The target is a DUF4440 domain-containing protein from the bacterial family Weeksellaceae. Its binding site spans a sheet bearing methionine and phenylalanine side chains among charged ones, together with an adjoining loop and helix.

Target sequence: MGLLTTGHLAEGQTKKGINKQITQTMDLQTEKQAIEKVLMTYEDALNTSDVNKVLQVYGEDGMFMPTTLPTATGTEELKESYTSIFKMIQLTVKFTIEEIIVSGDVAFVRTSSKGTVLIHANGETGSEANREFFLLQKKNGEWKITRYMFNKSSK

The starting design is an 82-residue minibinder with three helices: SYTEEEEAERALYIFFGGIYPKSLQPTLENAEFDLRIAEESLRLLKALHEKHGPEVVSDESVEHLEENVRDFEETVERLKAQ

Here is the predicted structure of the unmutated complex.
Amino acid sequence: MGLLTTGHLAEGQTKKGINKQITQTMDLQTEKQAIEKVLMTYEDALNTSDVNKVLQVYGEDGMFMPTTLPTATGTEELKESYTSIFKMIQLTVKFTIEEIIVSGDVAFVRTSSKGTVLIHANGETGSEANREFFLLQKKNGEWKITRYMFNKSSK
Amino acid sequence: SYTEEEEAERALYIFFGGIYPKSLQPTLENAEFDLRIAEESLRLLKALHEKHGPEVVSDESVEHLEENVRDFEETVERLKAQ
């Protein structure tokens, strides 16, 4: 067999190198899947107006940085901001994840989104399309949003 | 409290953009803080891009965050001109 004609050292190094790469690839995929779940949980929280679920995906030092409101920093301000937002509107949005970047316990996610906003005060509905950027940090084994910003997809 | 018309106007501004009533604009201090945070985020992303290359951190992601920083810069400059 062709495999049995190779030297012991070459076969051993190849097997060790392959196992290390497989382990590293699976670790990255596991992290990306966990991060994707965080984003999908946030999406669900927006679509169901669930402030507690929003707070679960933010770190306690997290920042919500909308272009049209003061930045909300930390659990108390995040709670107040999202409670106020959900009182004003009903969101129906779908995120598309464009890129997930993982480096140790830090991650970035670039997304785009499309959806509708129902304004409670007058019952009107508008279409919205945005681009989003998330910074996440792994805290106590869990990925949390620490910075979230967005802007319109086109002007 | 706000009238129904005022609440609708706030929601339209907050979620659809447009000309911002002066009473709802961020303060200069808040806008400067937001800019600093966006710049720190960009600096970190650029460091990863330099270290690992475009296969790990795309040029498009760097460009996107650069655009976010420019948006915060423009907000600071607008508020300074008031």

Every structure and every effect on binding described here comes from computation, not from experiment. Each variant is built on the best design so far, called the incumbent, and compared with it.

## Variant 1: L65G

Leu65, in binder helix 3, rests against the target's Phe133 and Met149. Set against the incumbent, the L65G variant has far inferior predicted binding. No reliable bound structure emerges, and the edit is dropped. Glycine probably leaves these nonpolar target residues uncovered while also loosening the helix.

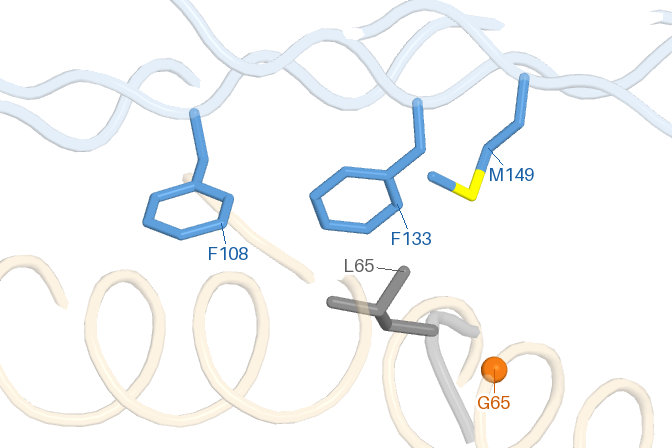
L65G is laid onto the incumbent's pose near target Phe108, Phe133 and Met149, with the old side chain gray, the new residue orange and target residues blue. Each close-up shows one of several predicted models, with close polar atoms joined by dashes; the text counts only contacts that most of the models share.

## Variant 2: A8Y+L65R

Ala8 in binder helix 1 touches target Asn122, while Leu65 covers target Phe133 and Met149. The A8Y+L65R variant is predicted to be a much weaker binder than the incumbent. It cannot be placed on the target with confidence. Burying a charge at position 65 is a plausible cause, although the bulky tyrosine may contribute.

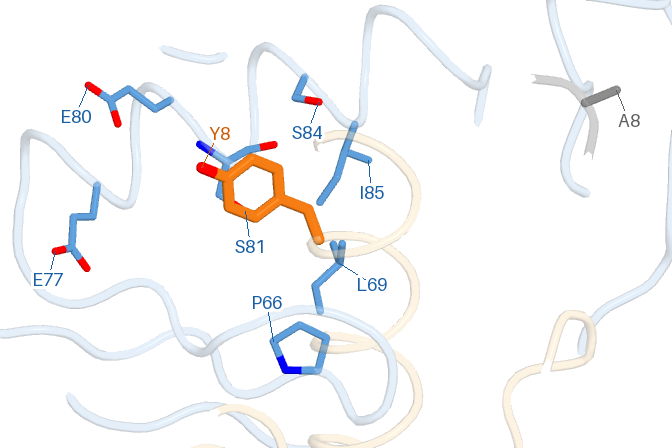
A8Y is laid onto the incumbent's pose near target Leu69, Ser81, Ser84 and Ile85.

## Variant 3: I37P+E67H

Ile37 in binder helix 2 contacts target Met63, Met65 and Arg147, and Glu67 in helix 3 forms a salt bridge with target Arg131. When you put I37P+E67H into the binder, predicted affinity holds, and the incumbent stays. Pro37 keeps the same partners, and His67 hydrogen-bonds to Arg131. New links from binder Glu40 to target Arg147 and from binder Asp34 to the backbone of target Thr71 may offset the usual cost of proline in a helix.

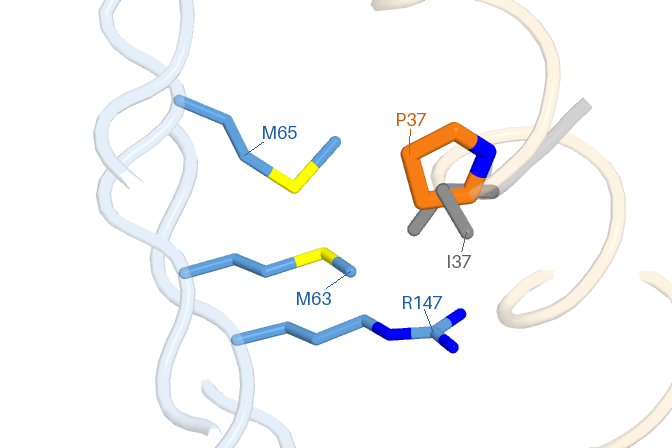
I37P is shown with target Met63, Met65 and Arg147.

## Variant 4: F16M+L44P

Phe16 in binder helix 1 lies against target Val117, Ile119 and Gly126, and Leu44 in helix 2 against target Phe108. The modelled F16M+L44P complex is about as tight as the incumbent's, so neither edit is kept. Met16 retains only Gly126, Pro44 still meets Phe108, and some packing disappears elsewhere. The contacts do not explain why these losses cost so little.

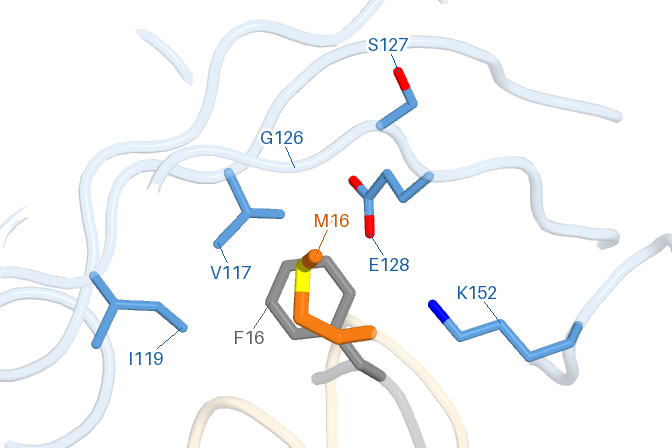
F16M is shown with target Val117, Ile119, Gly126 and their neighbours.

## Variant 5: A11I+Y13T

In binder helix 1, Ala11 touches target Ile119 and Tyr13 touches target Thr68. In mutant A11I+Y13T, computed binding is preserved, and the incumbent stands. Ile11 still meets Ile119, Thr13 has no lasting partner, and binder Thr75 gains a hydrogen bond to the backbone of target Thr67. The ring at position 13 appears dispensable, at least in this pairing.

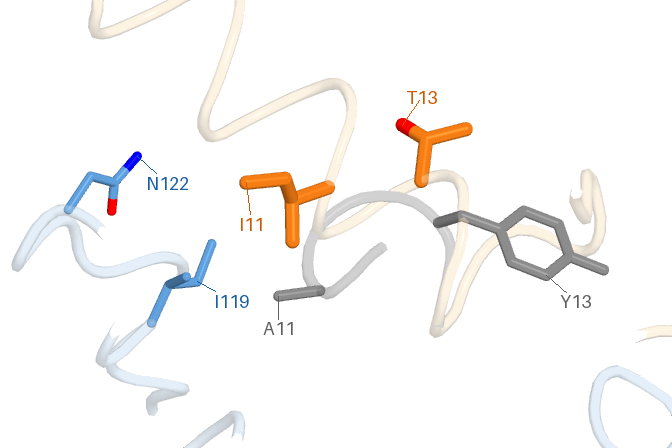
A11I+Y13T is shown near target Ile119 and Asn122, with the old binder laid onto the new pose.

## Variant 6: F15D+D34N+L45W

Phe15 in binder helix 1 nestles among target Ile85, Met88 and Ile89. In helix 2, Asp34 hydrogen-bonds to target Thr71, and Leu45 contacts target Phe108 and Phe133. Compared with the incumbent, F15D+D34N+L45W shows far inferior predicted binding. No dependable pose results. A charge in nonpolar surroundings at 15 or crowding at 45 could be responsible, but the three effects cannot be separated.

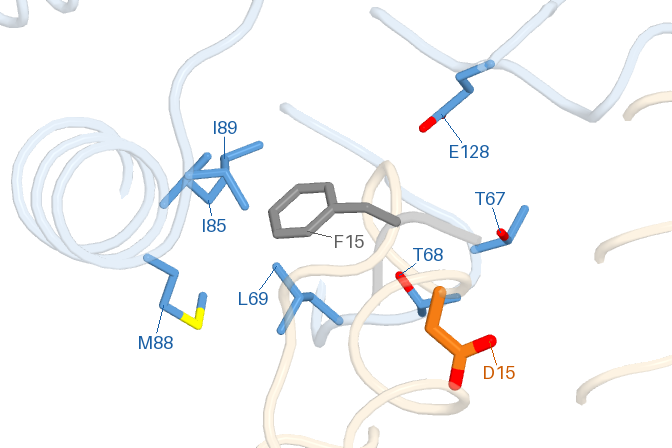
F15D is laid onto the incumbent's pose near target Ile85, Met88 and Ile89.

## Variant 7: E4G+N68I

Glu4 in binder helix 1 only grazes target Ala121, while Asn68 in helix 3 sits against target Met149. The E4G+N68I variant is predicted to be a stronger binder and becomes the incumbent. Gly4 makes no stable contact, and Ile68 stays on Met149. Binder Tyr20 and Pro26 now reach target Leu69, and binder His64 hydrogen-bonds to target Asn151. Isoleucine plausibly suits the greasy methionine better than a polar amide does, though this pair alone cannot assign the credit.

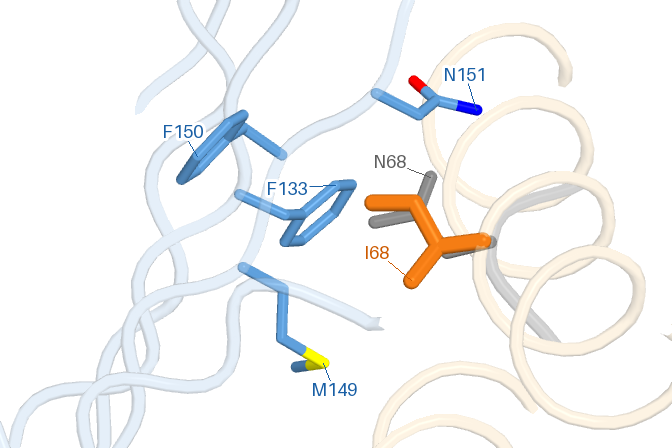
N68I is shown with target Phe133, Met149, Phe150 and Asn151.

## Variant 8: F16Y

In the new incumbent, Phe16 only brushes target Val117, Glu128 and Lys152. With F16Y in the binder, expected affinity holds, and the edit is not retained. Tyr16 lightly touches the latter two residues, so its hydroxyl apparently finds nothing useful to do.

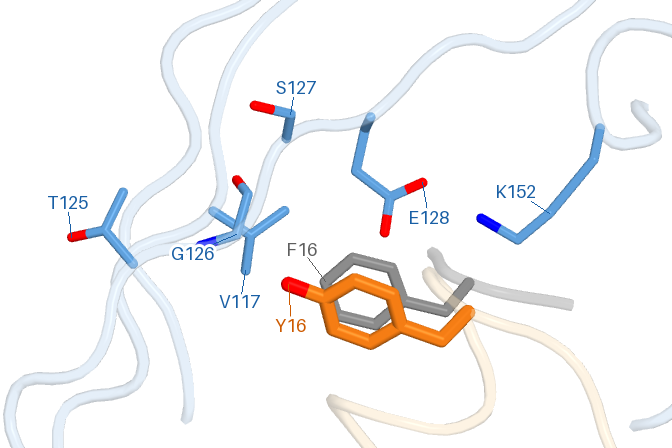
F16Y is shown with target Val117, Glu128, Lys152 and their neighbours.

## Variant 9: Y20P

Tyr20, in the loop after binder helix 1, leans on target Leu69. The modelled Y20P complex is tighter than the incumbent's, and the edit is carried forward. Pro20 lies against both Thr68 and Leu69 of the target. Proline restricts backbone motion, so it may hold the binder's loop in a shape that fits the target's.

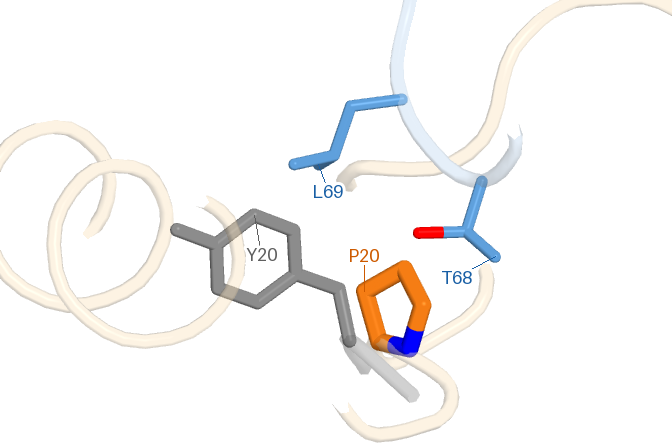
Y20P is shown with target Thr68 and Leu69.

## Variant 10: F33Y

Phe33 in binder helix 2 makes glancing contact with target Met63. Mutant F33Y preserves predicted binding and leaves the incumbent in place. Tyrosine touches Met63 just as lightly, suggesting a position at the rim of the interface.

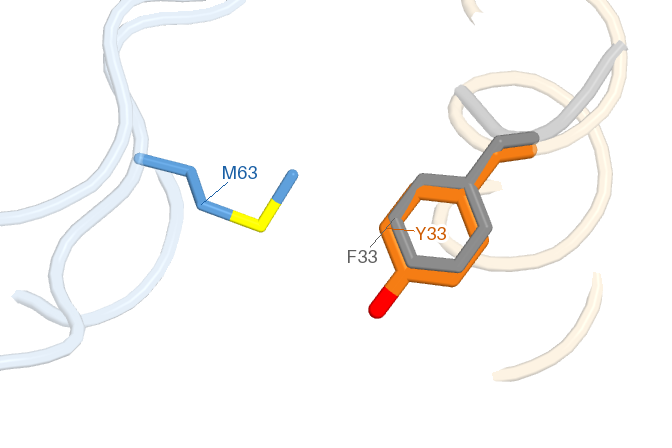
F33Y is shown with target Met63.

## Variant 11: S58N+D71Y

Ser58, in the loop before binder helix 3, hydrogen-bonds to target Glu99 through both backbone and side chain. Asp71 in helix 3 touches target Thr67 and hydrogen-bonds to target Asn151. Set against the incumbent, S58N+D71Y is far inferior in computed binding. Its placement on the target is uncertain. Both edits enlarge a short polar residue, and either could spoil closely spaced hydrogen bonds.

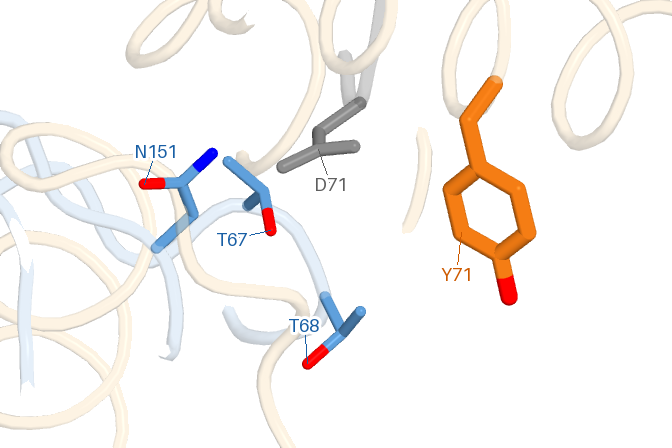
D71Y is laid onto the incumbent's pose near target Thr67, Thr68 and Asn151.

## Variant 12: V56K+F72Y+T75L

Binder loop residue Val56 skims target Glu99 and Ile101. In helix 3, Phe72 contacts target Met65, Thr67 and Met149, and Thr75 hydrogen-bonds to the backbone of that same threonine. The V56K+F72Y+T75L variant is predicted to be a much weaker binder than the incumbent. Lys56 remains peripheral, Tyr72 and Leu75 make no lasting contact, and binder Asp71 slips off Thr67. The damage thus seems to centre on this end of helix 3, though no edit is isolated.

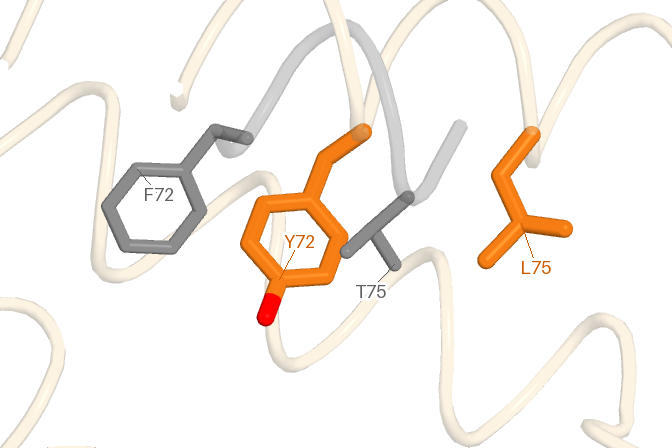
F72Y and T75L are shown with the old binder laid onto the new pose.

## Variant 13: L45Y

Binder Leu45 fits against the rings of target Phe108 and Phe133. When you introduce L45Y alone, predicted affinity falls sharply. No trustworthy complex is obtained. The space probably cannot accommodate a larger, rigid ring with a polar tip, and a size limit would also fit the earlier variant containing tryptophan here.

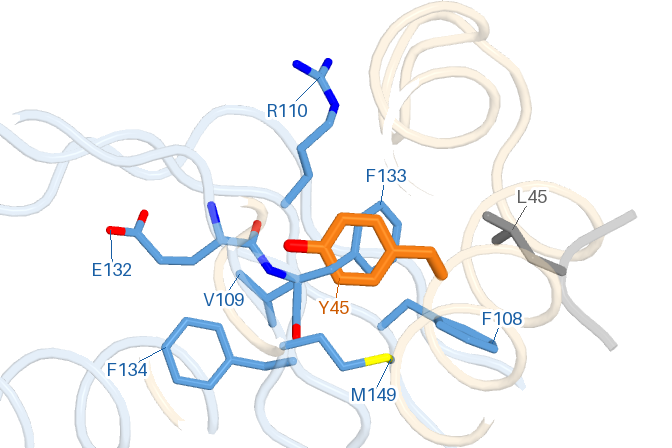
L45Y is laid onto the incumbent's pose near target Phe108, Arg110, Phe133 and Met149.

## Variant 14: D71I+F72Y

Binder Asp71 engages target Thr67 and Asn151, and its neighbour Phe72 lies against target Met65, Thr67 and Met149. The modelled D71I+F72Y complex is far less tight than the incumbent's. Neither new residue holds a contact, and binder Leu44 and Leu48 lose target Phe108. Both variants containing F72Y fare badly, suggesting that a hydroxyl is unwelcome between the methionines, but that edit is never tested alone.

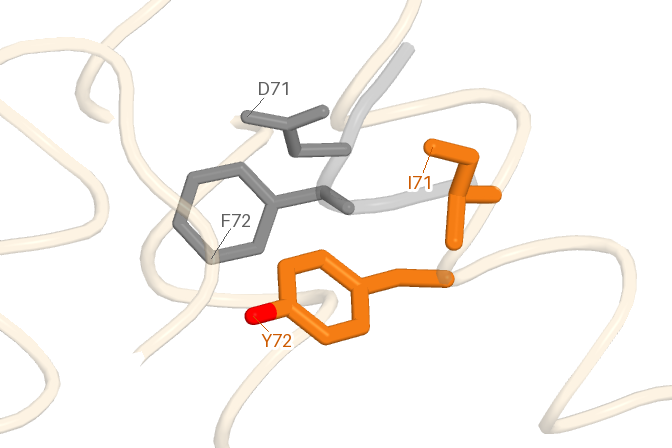
F72Y and D71I are shown with the old binder laid onto the new pose.

## Variant 15: D34L+L65I

Binder Asp34 hydrogen-bonds to target Thr71, and binder Leu65 covers target Phe133 and Met149. In mutant D34L+L65I, computed binding is diminished, so the incumbent stays. Leu34 trades the hydrogen bond for packing against target Met65 and Thr71. Ile65 keeps its partners, but binder Ser61 loses Phe133 and binder Ile37 loses target Met63. Either the missing bond or the altered branching at 65 could account for the decline.

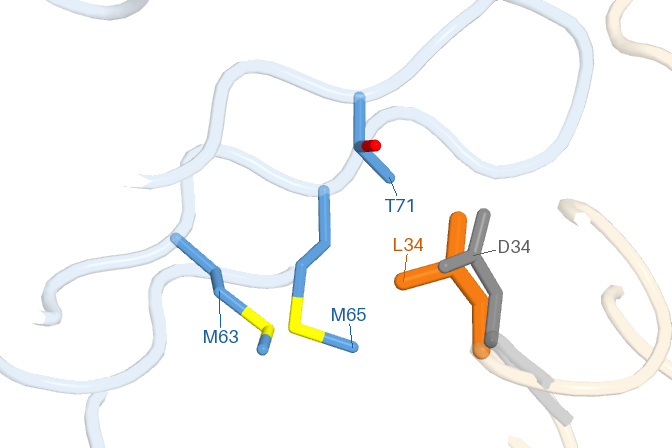
D34L is shown with target Met63, Met65 and Thr71.

## Variant 16: G4E

Binder Gly4 has no regular partner on the target, and G4E restores the starting residue. Set against the incumbent, the variant is indistinguishable in predicted binding and is not kept. Glu4 only grazes target Lys87 and Met88. This neutral reversal points to N68I as the source of the gain in variant 7.

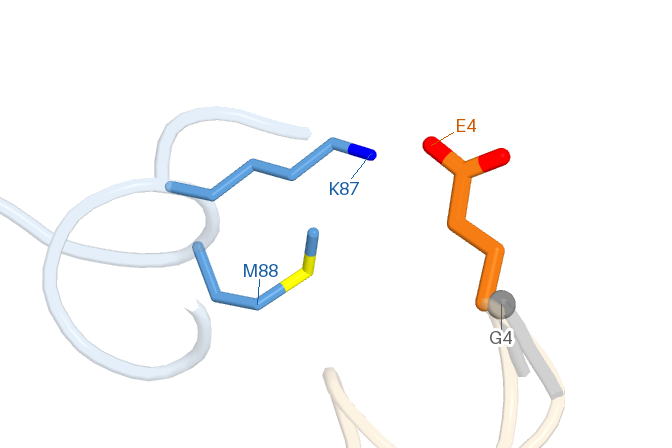
G4E is shown with target Lys87 and Met88.

## Variant 17: G4E+A8L+N30E

Gly4 in binder helix 1 and Asn30 in helix 2 lack stable contacts, and binder Ala8 scarcely reaches target Met88. The G4E+A8L+N30E variant is predicted to be a stronger binder and becomes the incumbent. Leu8 spans target Met88 and Ile119, Glu4 forms a salt bridge with target Lys87, and Glu30 brushes target Pro70. Binder Arg10 also meets target Ser81, and the backbone of binder Gly18 hydrogen-bonds to target Thr68. Since G4E alone is neutral, the leucine may seat helix 1 so that the salt bridge can form, although N30E could also contribute.

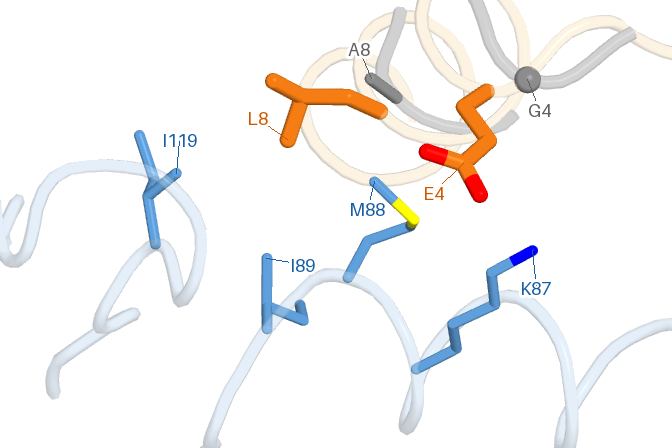
A8L and G4E are shown with target Lys87, Met88, Ile89 and Ile119.

## Variant 18: F33I

Binder Phe33 still only skims target Met63. When you put in F33I, expected affinity holds, and the incumbent is unchanged. Ile33 makes no persistent contact, which supports the view that the ring contributes little.

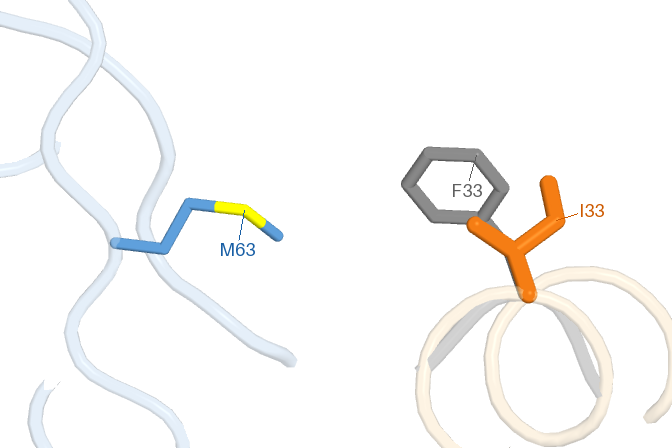
F33I is shown with target Met63.

## Variant 19: I37E+E67D

Binder Ile37 contacts target Met63, Met65 and Arg147, and binder Glu67 pairs with target Arg131. The modelled I37E+E67D complex is about as tight as the incumbent's, and neither edit is kept. Glu37 gives up Met65 but forms a salt bridge with Arg147, while Asp67 maintains the bridge to Arg131. The new charge pair may compensate for the lost packing.

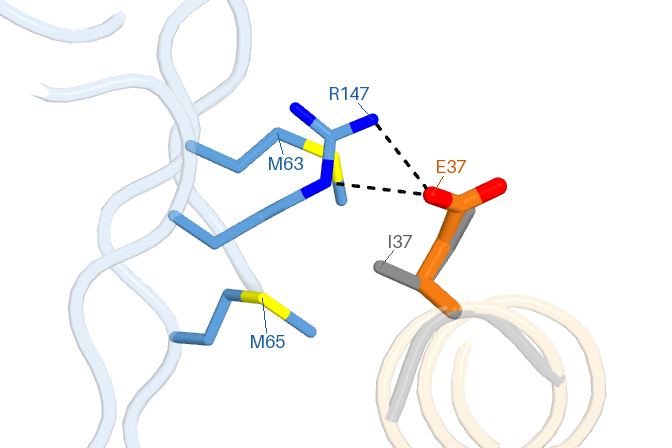
I37E is shown with target Met63, Met65 and Arg147.

## What the target wants

The best design is variant 17, which differs from the start by A8L+Y20P+N30E+N68I. Its predicted binding is far better than the starting design's, and its interface is modelled with confidence.

Final sequence: SYTEEEELERALYIFFGGIPPKSLQPTLEEAEFDLRIAEESLRLLKALHEKHGPEVVSDESVEHLEEIVRDFEETVERLKAQ

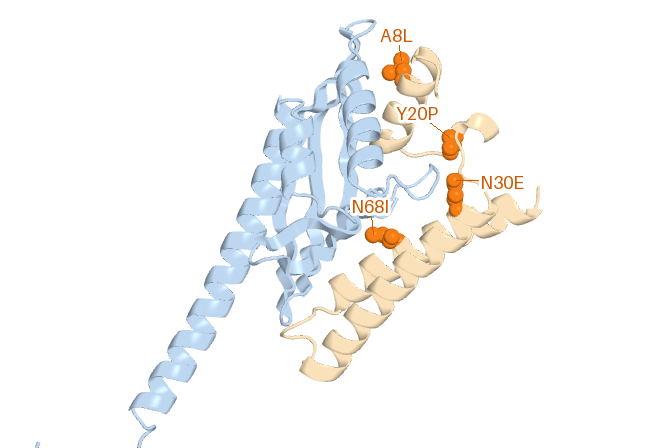
The final complex shows the target in pale blue and the binder in pale orange, with side chains that differ from the start as orange spheres.

The predictions favor a closely fitted nonpolar centre. Binder Leu45, Leu65, Ile68 and Phe72 together cover target Phe108, Phe133, Met149 and Met65. The clearest evidence supports leucine over tyrosine at 45, leucine over glycine at 65, and isoleucine over asparagine at 68.

Around this centre, they favor proline at binder position 20 against the target's Thr68 and Leu69, and nonpolar side chains at 8 and 15 where the target's helix meets its sheet, accompanied by glutamate at 4 near target Lys87. Short hydrogen-bonding residues at binder positions 34, 58, 71 and 75 seem worth retaining. Apart from the proline, these preferences rest on combined edits. Binder positions 11, 13, 16, 33, 37, 44 and 67 tolerate the replacements tried without predicted gain.

The changes to avoid are removing the side chain at 65 and placing a large ring at 45. Less certainly, the predictions also disfavor a charge at 15 or 65 and a hydroxyl on the ring at 72.